# Sequence changes in a minibinder against a Nocardia DUF4254 domain-containing protein

The target is a DUF4254 domain-containing protein from Nocardia.

Target sequence: MHRRRLHRIVPSDPHRRNTLVHAVNEWVAHHLPPPHPASTLHAESIGVVIDRIAETQVFAFHLLMTIEPTHPSVHKAWYRLAELRDYYTDLTTAVTNRSLRLPPARLS

Starting binder sequence (80 residues): MSEEERRREEERRRLRRELREEVERRAREWARAILRWFVELAEGNPEETARGLELFRRRLREFEEEMRAYREELLRRLRR

All structures and binding effects described here are computational predictions, not measurements.

## 1. V23→Q/W30→R/E64→L

According to the prediction, the V23→Q/W30→R/E64→L mutant binds about as well as the parent sequence, which is retained. On the binder's first helix, Q23 keeps target M65 but loses target F61, while R30 stays against F61 and adds a hydrogen bond to target Q57. On the second helix, L64 trades a salt bridge with target R85 for packing against L81 and R85. Gains and losses may offset each other.

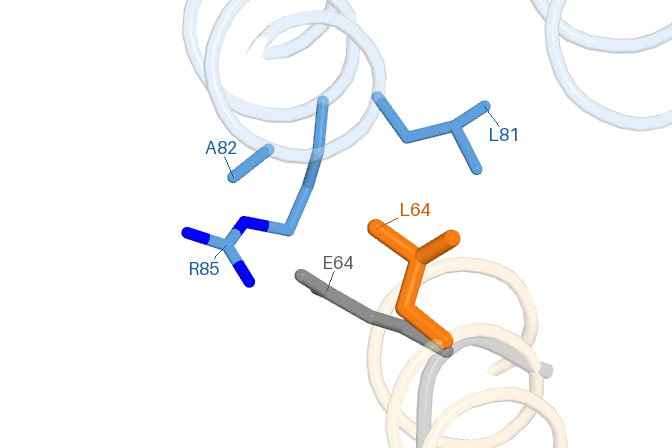
E64→L near target L81, A82 and R85, with the old side chain gray, the new one orange and target residues blue. In every panel, a dashed line is a polar contact in that particular model; some don't hold up in repeat predictions, and the text doesn't count them.

## 2. R20→P/R71→L/L74→H

R20→P/R71→L/L74→H is notable for greatly impairing predicted binding, and is discarded. No reliable pose emerges. In the parent sequence, R20 rests on target M65 and T66, R71 on target L64 and W78, and L74 on target F61 and L64. Proline may disrupt the first helix, and histidine may suit the nonpolar patch poorly, but their effects cannot be separated.

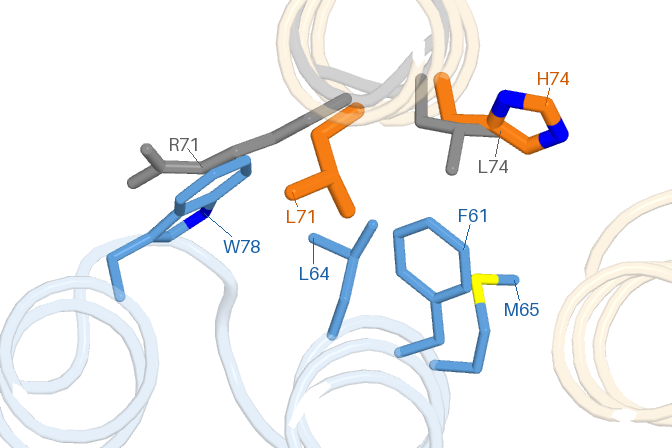
R71→L and L74→H near target F61, L64, M65 and W78.

## 3. A31→L/L35→F/A42→E

With A31→L/L35→F/A42→E, predicted affinity falls sharply, and the parent sequence stands. The mutant cannot be placed on the target with confidence. All three changes enlarge first-helix side chains: A31 faces target A54, L35 meets target L20, D51 and A54, and A42 lies against target W27. Crowding at any of these sites is plausible.

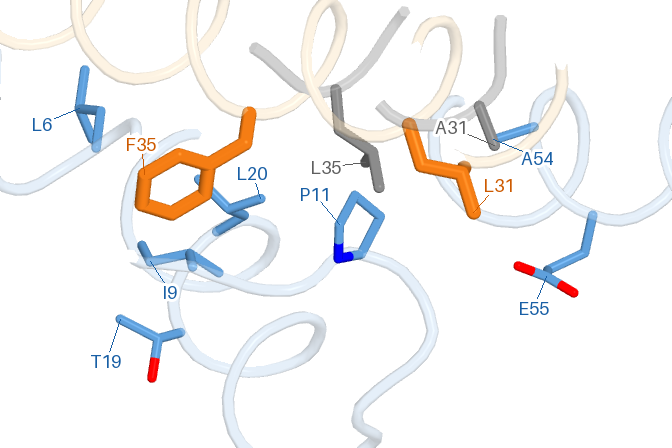
L35→F and A31→L, laid onto the earlier pose, near target L20, A54 and E55.

## 4. V39→L

V39→L is predicted to enhance affinity, and the mutant becomes the parent sequence. Valine, late in the first helix, touches target A23, whereas the longer leucine also reaches V24. Neighboring binder F38 gains target I46, although binder R20 and R32 lose target T66 and P11, respectively. Fuller nonpolar packing, perhaps with leucine's greater helix propensity, probably accounts for the gain.

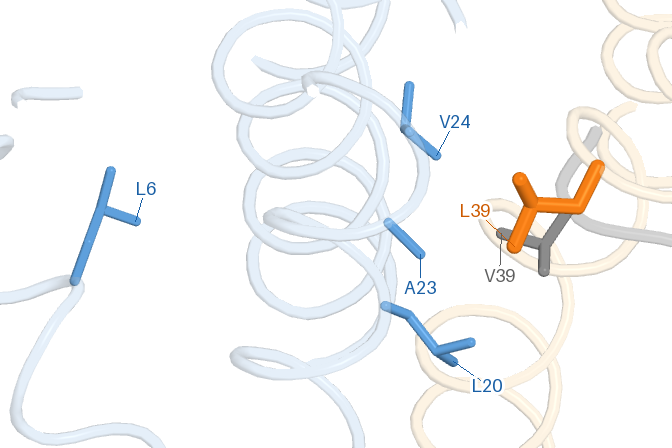
V39→L near target L20, A23 and V24.

## 5. A27→G/E43→L/R57→I

The changes A27→G/E43→L/R57→I give a much looser predicted hold on the target and are dropped. No dependable pose is obtained. In the parent sequence, A27 sits against target V58 and F61 with a backbone hydrogen bond to Q57, E43 only grazes target W27, and R57 hydrogen-bonds to target T92 and T93. Glycine could weaken the helix and isoleucine cannot make those side-chain bonds, but neither change is isolated.

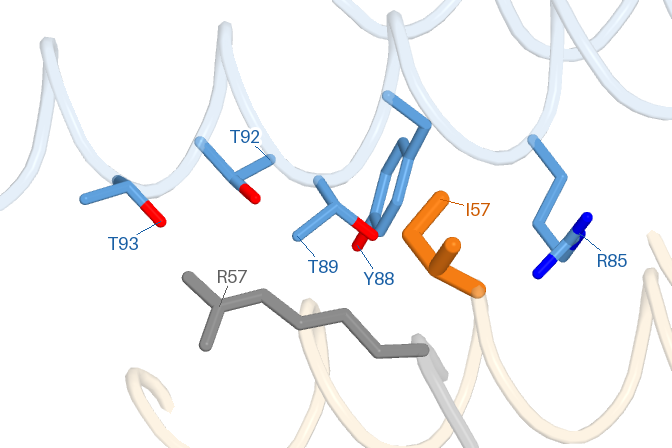
R57→I, laid onto the earlier pose, near target Y88, T89, T92 and T93.

## 6. P46→A/T49→A/R79→E

According to the prediction, P46→A/T49→A/R79→E binds better than the parent sequence, and it takes over that role. A49, at the start of the second helix, keeps threonine's packing against target W27, H31 and L32 but gives up a hydrogen bond to the H31 backbone. Nearby binder L53 gains target L32. Loop residue 46 remains marginal to the interface, and residue 79 has no lasting contact in either form. The contacts do not clearly explain the gain or assign it to one change.

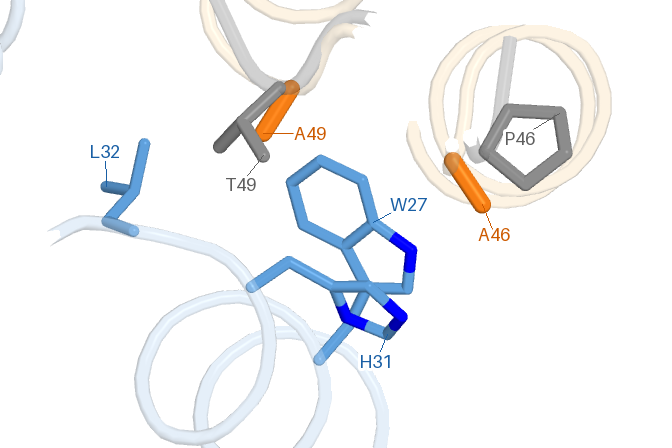
T49→A and P46→A near target W27, H31 and L32.

## 7. L74→W

L74→W is of interest because it impairs predicted binding, so leucine stays. Late in the second helix, leucine fits against target F61 and L64, whereas tryptophan touches M65 instead. Binder A27 also loses its backbone hydrogen bond to target Q57 and its contact with V58. The indole appears too bulky for the leucine site.

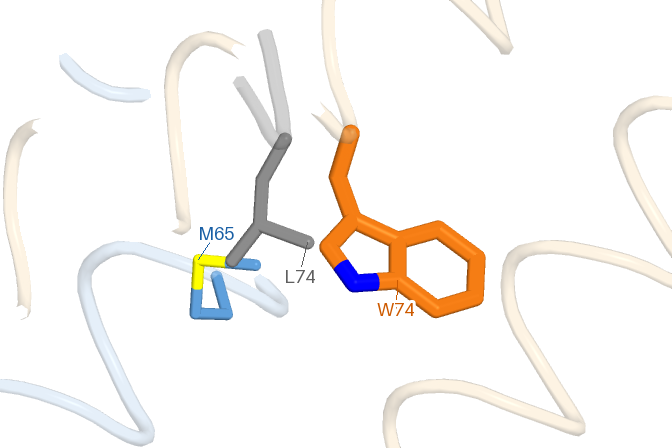
L74→W beside target M65, with the old binder laid onto the new pose.

## 8. E48→S/F63→Q/L78→F

For E48→S/F63→Q/L78→F, computed affinity worsens greatly, and the mutant is set aside. Loop residue 48 stays clear of the target. Q63 replaces aromatic packing on target Q57 with a hydrogen bond, and F78 adds target P69 to its M65 contact. However, binder A27 loses its hydrogen bond to target Q57, and binder W30 no longer lies against that residue. The new contacts apparently fail to compensate.

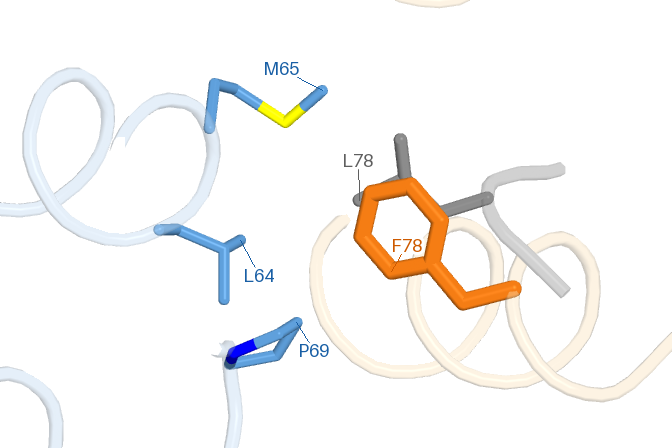
L78→F near target L64, M65 and P69.

## 9. I34→L/G52→A/R57→E

I34→L/G52→A/R57→E is classed as strongly affinity-reducing in the prediction and is not kept. The binder shifts: residue 34 moves from target A54 to I46 and I50, and binder R20 and V23 leave target M65. E57 only brushes target Y88 and T89, without arginine's hydrogen bonds, while residue 52 remains out of contact. Charge reversal at 57 is one possible cause.

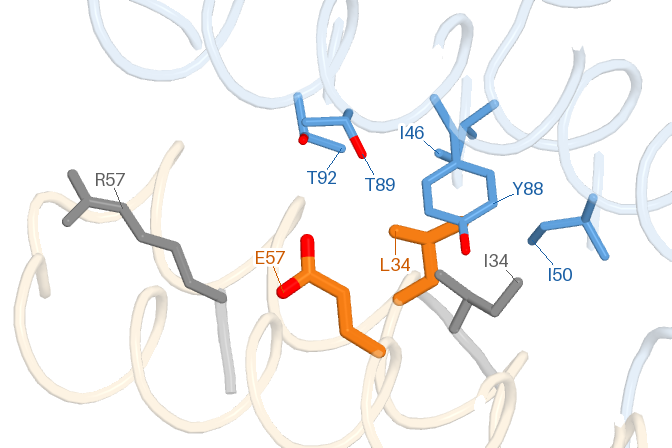
R57→E and I34→L near target I46, I50, Y88 and T89, with the old binder laid onto the new pose.

## 10. L53→F

The change L53→F makes the modelled hold on the target much looser and is rejected. Phenylalanine preserves this second-helix position's packing on target L32 and T92 and its backbone hydrogen bond to Y88, and also reaches I46. Yet binder F38 loses target W27, and binder A27 loses target F61 and its hydrogen bond to Q57. The ring probably overfills the site and disturbs the first helix.

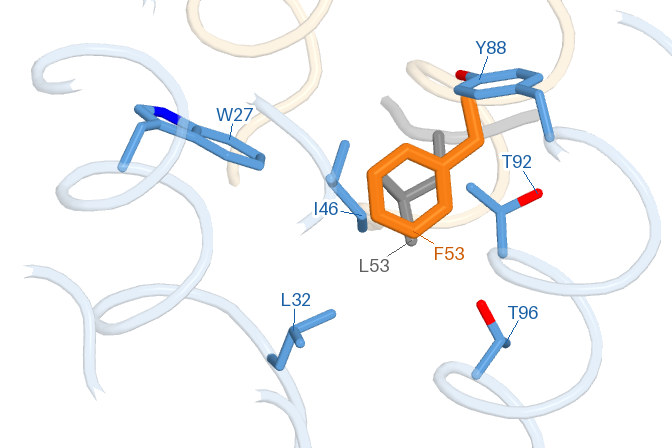
L53→F near target L32, I46, Y88 and T92.

## 11. E43→P/R57→A/R71→S

The E43→P/R57→A/R71→S mutant is predicted to bind much like the parent sequence, which remains in place. A57 keeps only target Y88, and S71 loses target W78 and scarcely reaches L64. P43, at the end of the first helix, gains packing and a backbone hydrogen bond with target W27. Either the arginines contribute little or this gain offsets their removal. Loss of the R57 hydrogen bonds alone is therefore a doubtful explanation for mutants 5 and 9.

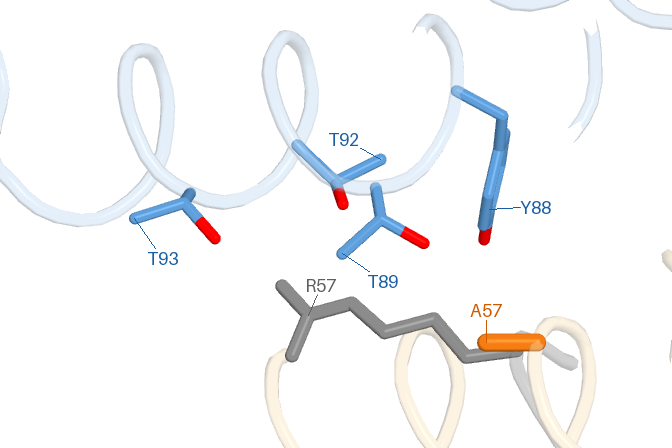
R57→A near target Y88, T89, T92 and T93.

## 12. W30→R/A49→T/R71→L

W30→R/A49→T/R71→L merits attention for severely impairing predicted binding, and is not adopted. It yields no credible pose. In the parent sequence, W30 covers target Q57 and F61, A49 meets target W27, H31 and L32, and R71 spans target L64 and W78. R30 was tolerated in mutant 1 and T49 in the starting binder. Suspicion thus falls on L71, shared with mutant 2, although serine is tolerated there and the combination may matter.

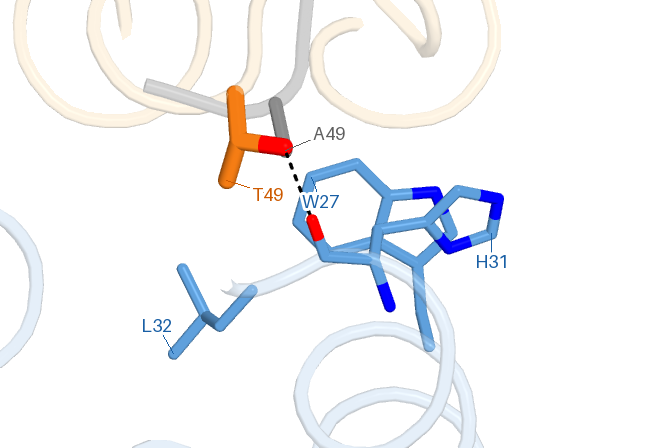
A49→T near target W27, H31 and L32.

## 13. L78→Q

With L78→Q, expected affinity drops steeply, so leucine is retained. Near the binder's C-terminus, glutamine leaves target M65 to hydrogen-bond with E68 and touch P69. Binder A31 loses target A54, and binder A27 loses its hydrogen bond to target Q57. A nonpolar contact with M65 seems to help seat the binder, though mutant 8 shows that keeping it is no guarantee.

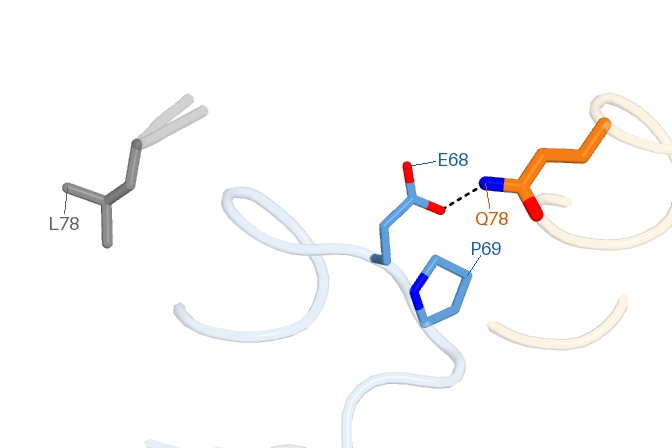
L78→Q near target E68 and P69, with the old binder laid onto the new pose.

## 14. L35→F

L35→F is predicted to be roughly affinity-neutral and is not carried forward. Phenylalanine keeps target L20, V21 and I50, loses R17, and adds V24 and D51. This site seems roomy enough for a ring, which suggests that the loss in mutant 3 involves A31→L, A42→E or the combination.

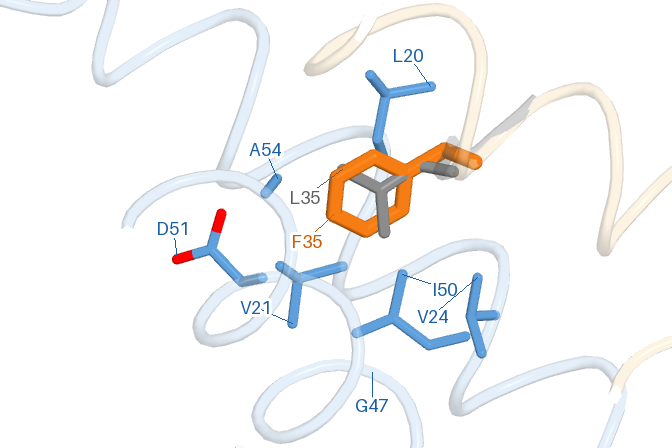
L35→F near target L20, V21, V24, I50 and D51.

## 15. L39→F

The change L39→F loosens the predicted hold on the target, and leucine remains. The ring contacts the same target residues, A23 and V24, while binder L35 loses target R17 and binder R36 loses target L20. Leucine outperforms both valine and phenylalanine here, suggesting a preference for intermediate size.

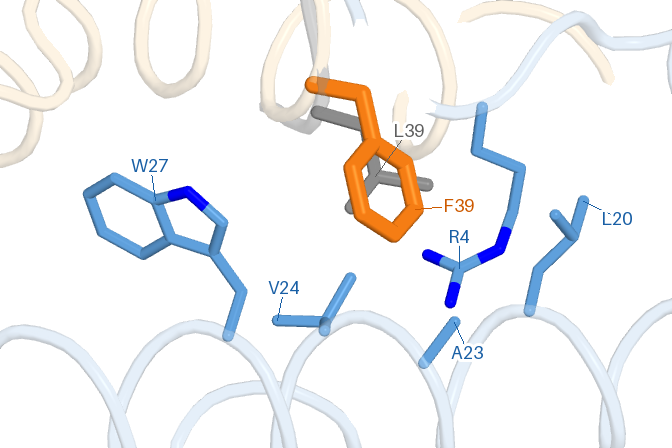
L39→F near target L20, A23, V24 and W27.

## 16. A31→N/I34→V/E43→D

According to the prediction, A31→N/I34→V/E43→D binds about as well as the parent sequence and does not replace it. N31 hydrogen-bonds to the backbone of target A54 and reaches V58. V34 keeps target A54, and D43 is as peripheral as glutamate. Binder E24 loses its hydrogen bond to target H62, which may cancel the gain at 31.

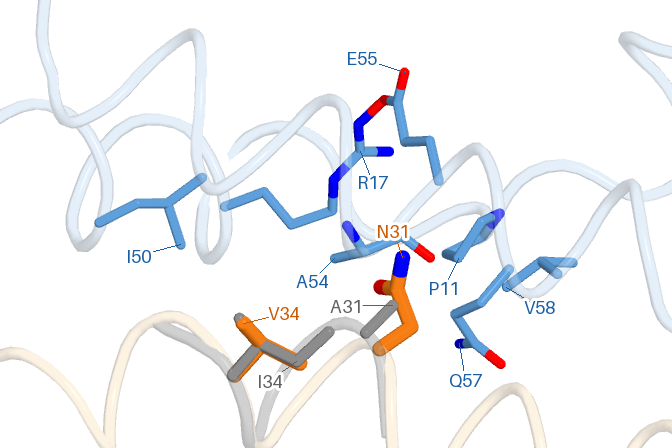
A31→N and I34→V near target I50, A54, Q57 and V58.

## 17. I34→L

I34→L is informative because it leaves predicted binding essentially unmoved, and the parent sequence is kept. Leucine adds target I53 to the A54 contact, while binder W30 loses target Q57. The position appears to accept several aliphatic side chains, making this change an unlikely sole cause of the loss in mutant 9.

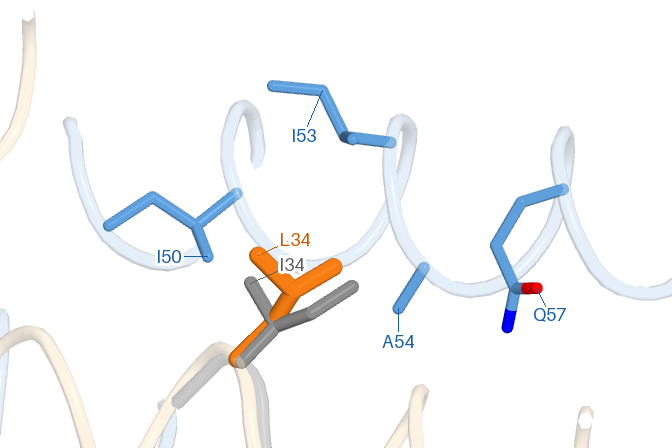
I34→L near target I50, I53, A54 and Q57.

## 18. L19→S/E64→G/M67→F

For L19→S/E64→G/M67→F, computed affinity is much worse, and the mutant is discarded. S19 no longer reaches target M65, which binder L78 also loses. G64 forfeits the salt bridge with target R85. F67 keeps target F61, W78 and L81 but exchanges Q57 for A60 and L64. Since mutant 1 tolerates losing the salt bridge, likelier causes are reduced packing on M65, glycine within a helix, or the rigid ring at 67.

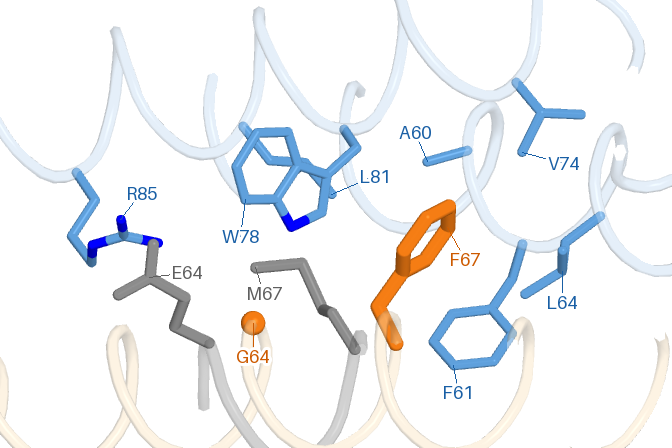
M67→F and E64→G near target F61, L64, W78, L81 and R85, with the old binder laid onto the new pose.

## 19. R20→F/A27→V/L74→K

R20→F/A27→V/L74→K is predicted to be strongly affinity-reducing and is not kept. The binder moves, with F20 meeting target R17 instead of M65, and V27 meeting target L20 instead of Q57, V58 and F61. K74 abandons packing on target F61 and L64 to hydrogen-bond with the backbone of L64, M65 and I67. Crowding at 27 or charge at 74 could drive the shift.

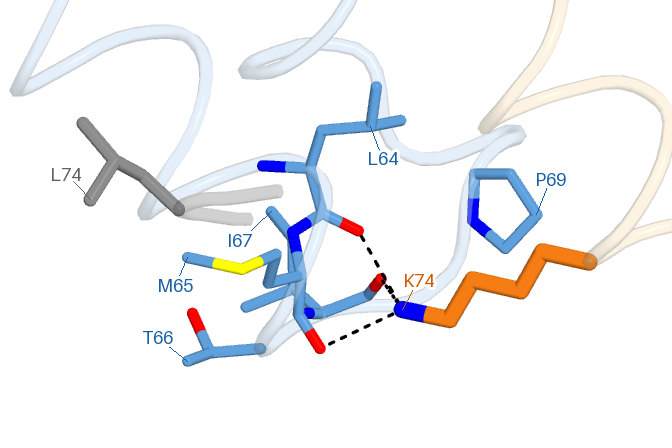
L74→K near target L64, M65, I67 and P69, with the old binder laid onto the new pose.

## Final design and target preferences

The best design is mutant 6, which carries V39→L/P46→A/T49→A/R79→E relative to the start. It is predicted to bind better than the starting binder, with a confidently modelled interface.

Final binder sequence: MSEEERRREEERRRLRRELREEVERRAREWARAILRWFLELAEGNAEEAARGLELFRRRLREFEEEMRAYREELLRRLER

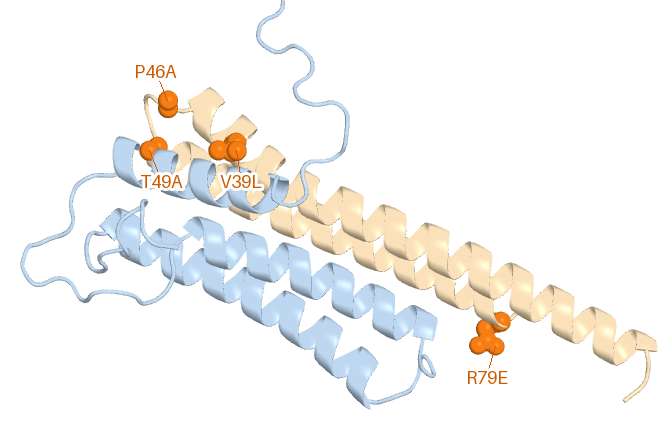
The final complex, with the target pale blue, the binder pale orange and side chains that differ from the start as orange spheres.

The predictions favor two helices presenting a long, mostly nonpolar face. At one end, binder L19, V23, W30, M67, Y70, L74 and L78 cover the patch formed by target F61, L64 and M65. At the other, binder L35, F38, L39, A42, A49 and L53 cover target L20, A23, V24, W27, L32 and I50, with binder F56 and L60 against target Y88.

Size matters as well as hydrophobicity. Leucine is preferred to the aromatic residues tested at binder positions 39, 53 and 74, and to glutamine at 78. Position 35 accepts leucine or phenylalanine, and 34 accepts aliphatic alternatives. Alanine looks safest at 27, whose backbone hydrogen bond to target Q57 disappears in several weaker predicted binders. Binder R57 and E64 supply polar contacts to target T92, T93 and R85, but each can be replaced in some combinations.

The predictions argue against enlarging well-fitted leucines and against trading nonpolar packing near target M65 for hydrogen bonds. Glycine or proline in mid-helix and leucine at binder position 71 are also best avoided, although that evidence comes only from combined changes.